# Nanobody variants against a bacterial DUF2249 domain-containing protein

An arginine projects from a helix of the target, a bacterial DUF2249 domain-containing protein, and meets both CDR2 and CDR3 of the starting nanobody. Beside it lie a nonpolar patch, a strand edge and several acidic side chains. All structures and binding effects described here come from computation, not measurement.

Target sequence: MSSNPNASNNEPTPVDLRPLAPPQRHATVFAALDALETGGTFVLINDHAPLPLLRRIEETWPDAFRIEFLRDGPEVWQVAIERTA

Starting nanobody: QVQLVETGGGLVQPGGSLRLSCAASGFTFSDAAMGWARQVPGKGLEWVSYIDEEGLIKYQSSVKGRFTISRDNAKSTVYLQMNSLKPEDTAVYYCARVDWEFTNGHLRQGPVYWGQGTQVTVSS

In silico complex, binder last:
Amino acid sequence: MSSNPNASNNEPTPVDLRPLAPPQRHATVFAALDALETGGTFVLINDHAPLPLLRRIEETWPDAFRIEFLRDGPEVWQVAIERTA
Amino acid sequence: QVQLVETGGGLVQPGGSLRLSCAASGFTFSDAAMGWARQVPGKGLEWVSYIDEEGLIKYQSSVKGRFTISRDNAKSTVYLQMNSLKPEDTAVYYCARVDWEFTNGHLRQGPVYWGQGTQVTVSS
């Protein structure tokens, strides 16, 4: 029985990228997505719309991930990345 | 409204150099991916170079090693340094802002905003 107050069944804990420099943000996200199973979701928090990152994800794994902005600024972006293939 | 104004075109001999500039206004320049395309006489429009918001750069193979794209966010300007110019580089060169859009949760290239173009002629 889980006692974690931040956990819900099937809800991932967001990873806050804002403290990281841009190369570490890309590396952190790529490592997480590479390990993500089909049907799994990774959620990031960022200080801007991470379009360069999202383009590289699409280039690296074409059509393998679905992207949803849970928060779309103007100060905080929260992006869900679901592995669909 | 988005405005892109190219300058720096002209007539140059083979082997020469030109630097194109594109002054941008009407949007937050540092948030935009930018590029250069050209229309060679008798041919369609083709991409030449691209620089994204983080400085990732791509070149068409025929210009790689000869052309250099760069951006100066403080001046809202993108540049194309063209060295070792050849007659086949003769074209109208267009500055572009490249937008990206989501379609069904996937990121795709969206609308492109073009400047008016600047003529580059490489001839003896």

Numbering runs sequentially along each chain, without an antibody scheme, which makes that arginine R55. Every substitution is made in the binder and judged against the reference, the best design up to that step.

## 1. H106K

Lysine replaces H106 in CDR3, which rests against target D63 and hydrogen-bonds to the backbone of target F65. The predicted effect is strongly negative. The variant cannot be placed reliably, so the cause is unclear, but a positive charge near D63 appears insufficient to replace histidine.

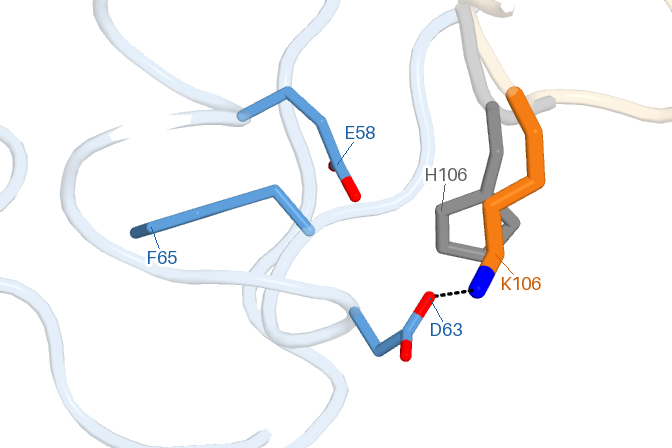
H106K near target E58, D63 and F65, with the old side chain gray, the new one orange and target residues blue. These views use one predicted model apiece and draw its polar contacts as dashes; the description keeps to bonds found in a majority of the models.

## 2. F102W

F102 in CDR3 covers target L54, I67 and F69, and this step enlarges it to tryptophan. The modelled interface deteriorates sharply. No dependable pose emerges; the rigid indole may be too bulky for this nonpolar patch.

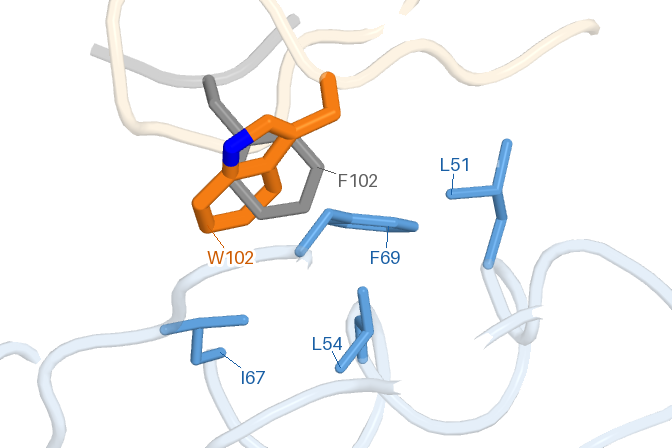
F102W beside target L51, L54, I67 and F69.

## 3. H106R

Arginine takes the place of binder H106, next to target D63 and F65. The substitution is computed to be highly unfavorable. Yet arginine keeps the hydrogen bond to the F65 backbone and forms a salt bridge with D63, so the contacts do not explain the loss.

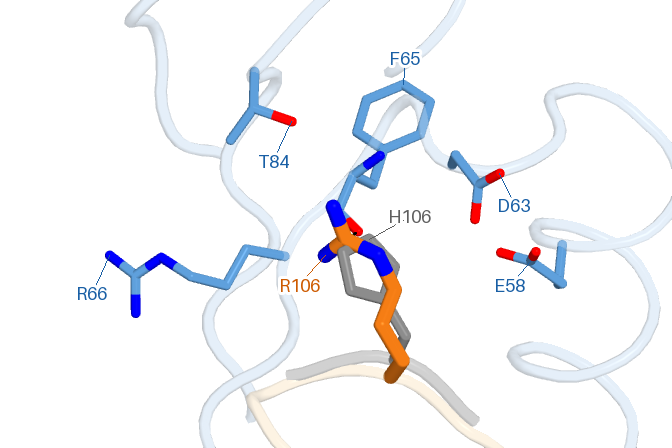
H106R among target E58, D63, F65 and R66.

## 4. E54R

In CDR2, E54 hydrogen-bonds to target H26 and lies against target P52. Arginine reverses its charge, and the predicted effect is large and negative. The complex has no trustworthy pose, though repulsion from the target's arginine-bearing helix is a plausible cause. The starting design remains the reference.

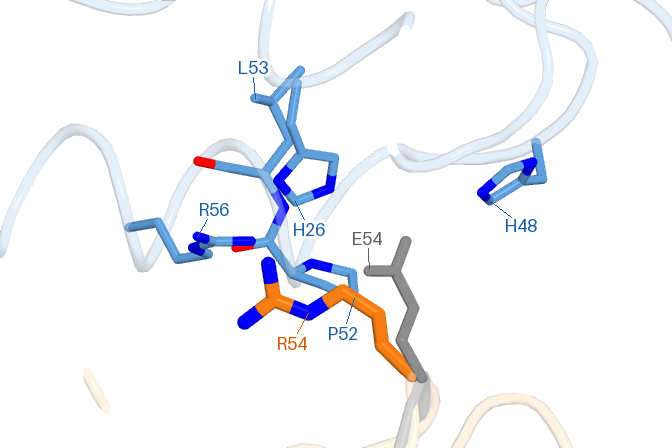
E54R laid onto the earlier design's pose, with target H26, H48, P52 and R56.

## 5. D52E

Binder D52 in CDR2, salt-bridged to target R55, is lengthened to glutamate. The modelled interface improves, and this variant becomes the reference. E52 lies along R55 and pairs with both it and target R56, so extra reach probably accounts for the gain. Meanwhile, binder E54 loses its bond to target H26, and binder K58 comes close to the like-charged R56.

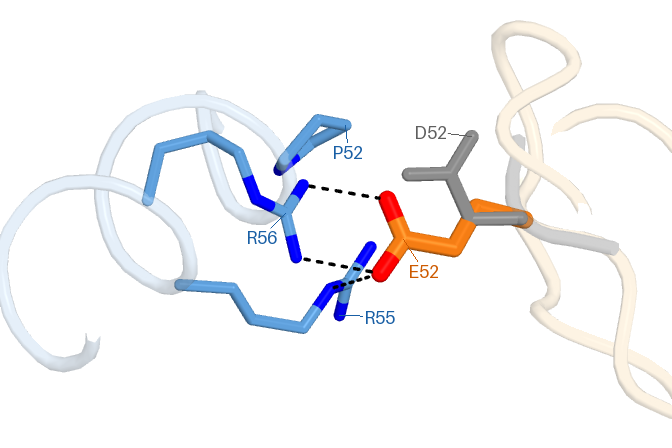
D52E with target P52, R55 and R56.

## 6. E54D

Binder E54, which now hydrogen-bonds to target H48 and touches target P52, is shortened to aspartate. The predicted effect is about neutral, and E54 stays. Aspartate keeps the proline contact without the hydrogen bond, suggesting that this bond contributes little.

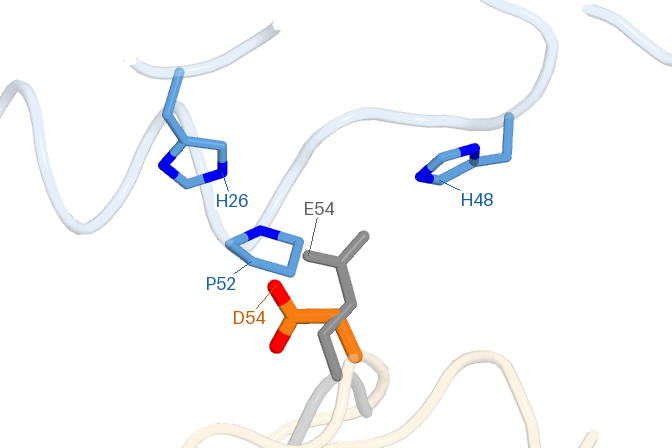
E54D near target H26, H48 and P52.

## 7. A33F

Phenylalanine replaces A33, a CDR1 residue with no consistent target contact. This is computed to be favorable, and F33 joins E52 in the reference. The ring settles against target R55, probably supplying a broad surface for the arginine's flat head and aliphatic stem. Binder E52 gives up its packing with R55 but keeps its salt bridges, while binder K58 loses both its proximity to target R56 and its salt bridge to target E59.

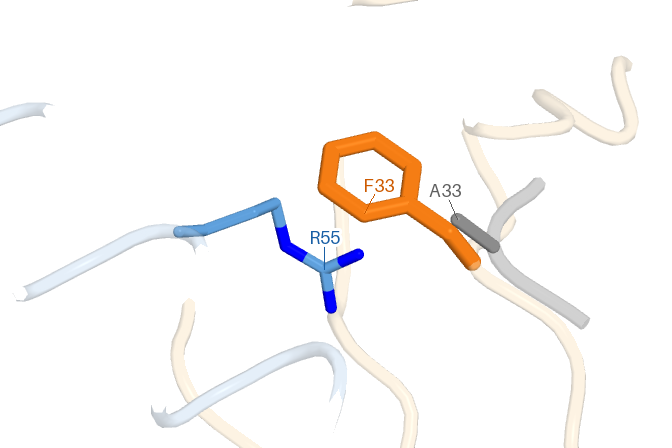
A33F beside target R55.

## 8. E52D

With F33 present, binder E52, which pairs with target R55 and R56, returns to aspartate. The modelled interface fares about the same, so E52 is retained. Aspartate only grazes target P52 and R55, while binder E54 regains its hydrogen bond to target H26. That bond, or the cover F33 gives R55, may explain why length matters less than in step 5.

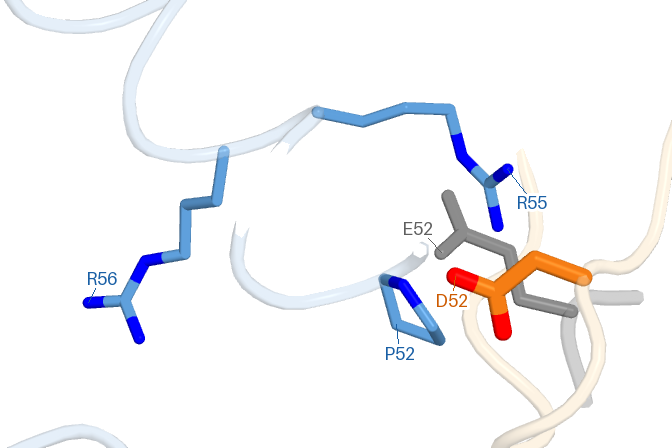
E52D with target P52, R55 and R56.

## 9. F102R

Binder F102, now touching target L51, L54, I67 and F69, becomes arginine. The substitution is computed to be roughly neutral and is not carried forward. Arginine leans on F69 and reaches target D72 for a salt bridge. This may offset the reduced nonpolar contact, along with the loss of binder H106's bond to target F65 and binder L107's contact with target R55.

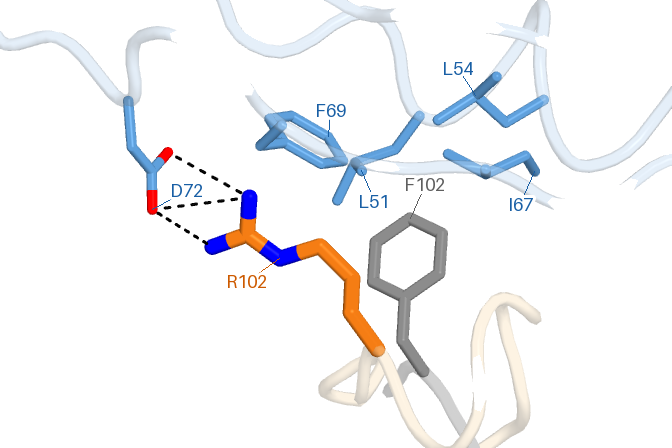
F102R among target L51, L54, I67, F69 and D72.

## 10. L107K

L107 in CDR3 sits against L51, L54 and R55 of the target helix. With lysine in its place, the modelled interface deteriorates severely. No reliable pose is found, but burying a positive charge among leucines and beside an arginine is likely to be costly.

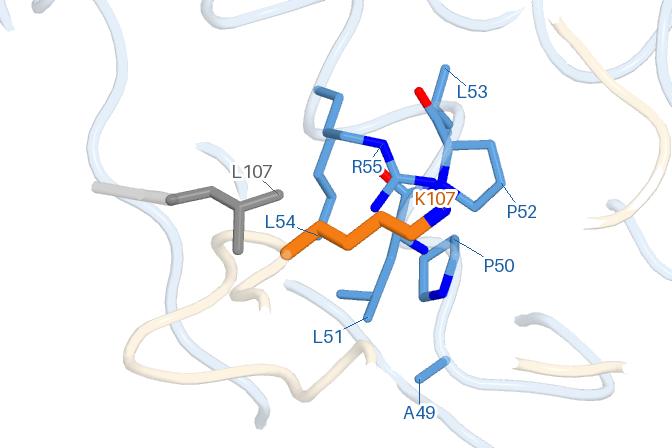
L107K laid onto the earlier design's pose, with target L51, P52, L54 and R55.

## 11. H106R

Arginine again replaces binder H106 at target D63 and F65, this time in the reference carrying F33 and E52. The predicted effect is strongly negative. R106 pairs with D63 but lacks the bond to F65. Binder R108 loses its salt bridges to target E58 and D63, and binder L107 leaves target L51. The neighboring arginines may compete here, although step 3 suggests that losing histidine is costly in itself.

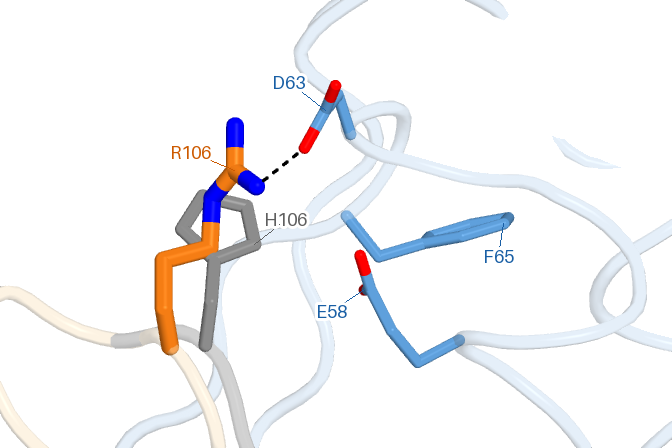
H106R beside target E58, D63 and F65.

## 12. W100Y

Tyrosine replaces W100, a CDR3 residue that lies against target R55. The change is computed to be unfavorable, and W100 stays. Tyrosine still touches R55, so the contacts offer no clear explanation; the larger indole may simply cover the arginine better.

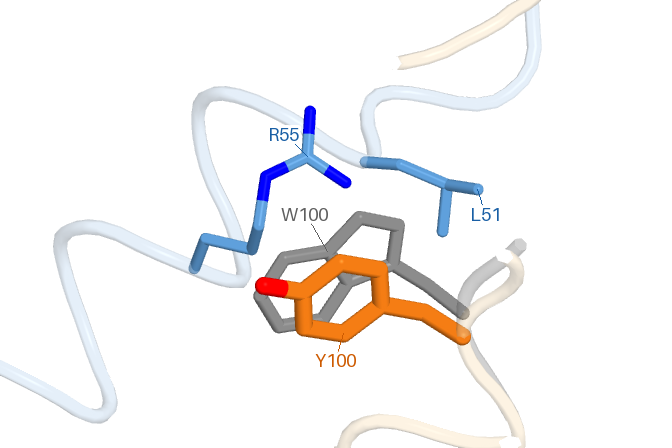
W100Y with target L51 and R55.

## 13. L56F

L56 in CDR2 contacts target R56 and is exchanged for phenylalanine. The predicted effect is negligible, leaving the reference as it is. The ring meets the same arginine, and binder E52 regains packing with target R55. Either nonpolar side chain seems adequate here.

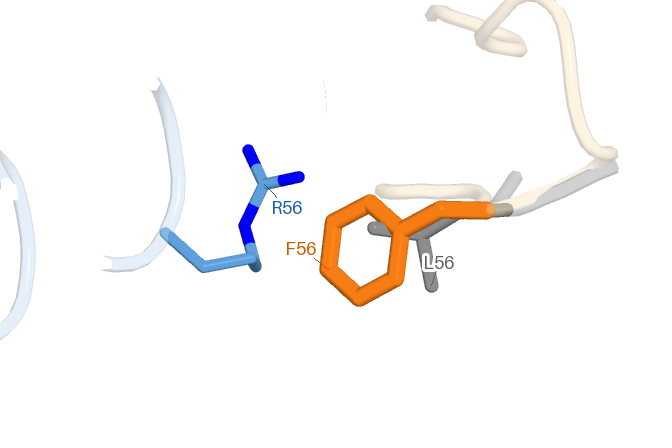
Binder L56F beside target R56.

## 14. F102L

Binder F102, spanning target L51, L54, I67 and F69, is reduced to leucine. The modelled interface improves, and L102 enters the reference. Leucine touches only the strand residues I67 and F69, while the backbone of binder L107 gains a hydrogen bond to target E58. A smaller side chain may let CDR3 seat better, which would fit the poor result with bulky tryptophan and the tolerance of flexible arginine.

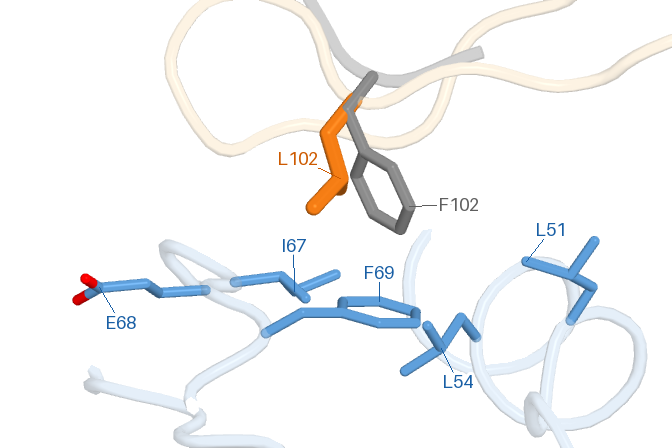
F102L among target L51, L54, I67 and F69.

## 15. G105F

G105 in CDR3 makes a backbone-to-backbone hydrogen bond with target I67. Phenylalanine here is computed to make little difference, and glycine is kept. The backbone bond survives and the ring meets target R66 and E68, but binder L107 loses contact with target L51. The gain and loss may cancel.

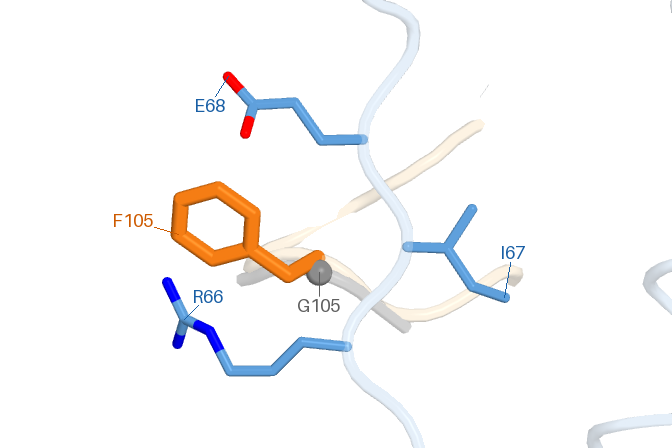
G105F along target R66, I67 and E68.

## 16. H106N

Binder H106, still against target D63 and bonded to the target F65 backbone, becomes asparagine. The modelled interface deteriorates greatly. Asparagine only brushes target E58 and F65, binder R108 loses its salt bridges to E58 and D63, and binder L107 parts from target L51. Together with the lysine and arginine results, this suggests that histidine's ring shape and hydrogen bonding help position this stretch of CDR3.

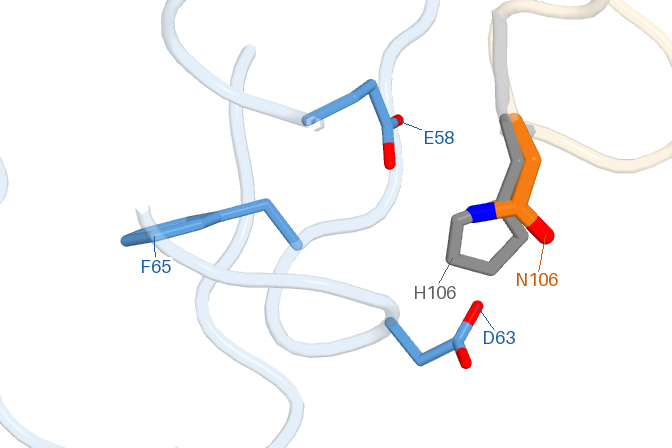
H106N near target E58, D63 and F65.

## 17. E52Y

Tyrosine replaces binder E52, the acidic partner of target R55 and R56. The substitution is computed to be very unfavorable and is dropped. Tyrosine rests on target P52, and the salt bridges are gone. Binder E53 also loses its pairing with R55, and both it and binder E54 leave P52. New contacts form between binder F33 and target P52, binder Y50 and target E59, and the binder G55 backbone and target R56. The bulky ring probably shifts CDR2 at a cost these cannot repay, whereas the small aspartate of step 8 leaves its neighbors engaged.

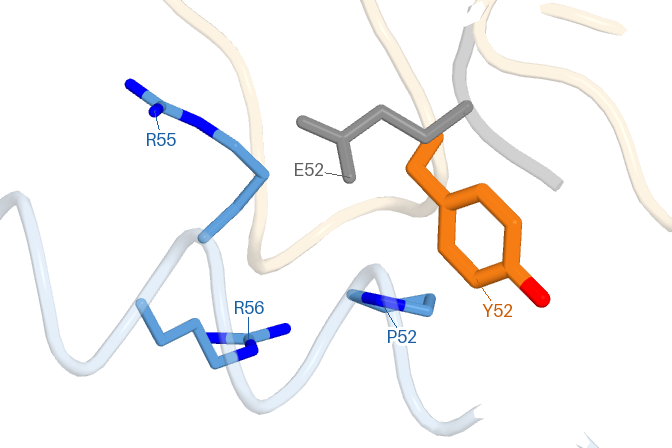
E52Y with target P52, R55 and R56.

## The final design and what the target wants

The best design is the reference from step 14, carrying A33F, D52E and F102L. It is predicted to be far better than the start, and its interface is modelled with confidence.

Final nanobody: QVQLVETGGGLVQPGGSLRLSCAASGFTFSDAFMGWARQVPGKGLEWVSYIEEEGLIKYQSSVKGRFTISRDNAKSTVYLQMNSLKPEDTAVYYCARVDWELTNGHLRQGPVYWGQGTQVTVSS

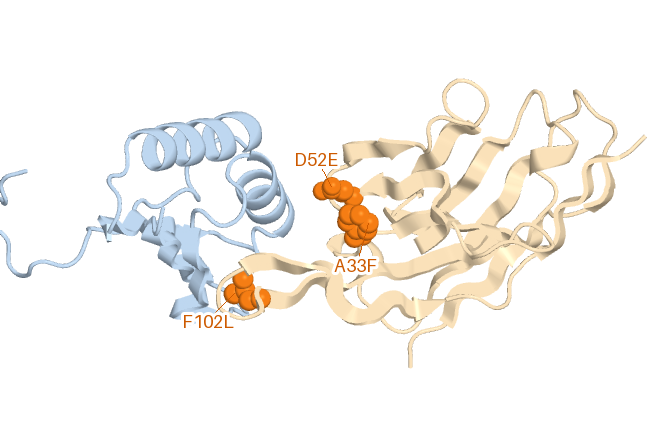
The whole final complex, with the target pale blue, the binder pale orange and the side chains of A33F, D52E and F102L as orange spheres.

The predictions favor surrounding target R55 with aromatic surface and negative charge. Binder F33 and W100 supply the rings, with tryptophan preferred to tyrosine at 100. Binder E52 and E53 supply the salt bridges, although aspartate serves about as well at 52 once F33 is present. Either acid suits binder position 54, beside target P52.

On the nonpolar patch, the models favor leucine at binder 102, against target I67 and F69, and at binder 107, against target L51, L54 and R55. The backbone of binder 105 pairs with target I67. Binder H106 meets target D63 and the F65 backbone, while binder R108 pairs with target E58 and D63.

The predictions argue against replacing binder H106 with lysine, arginine or asparagine, even where a new salt bridge looks available. They also disfavor arginine at binder 54, lysine at 107, tyrosine at 52 and tryptophan at 102. Phenylalanine at binder 56 or 105 is tolerated but brings no computed gain.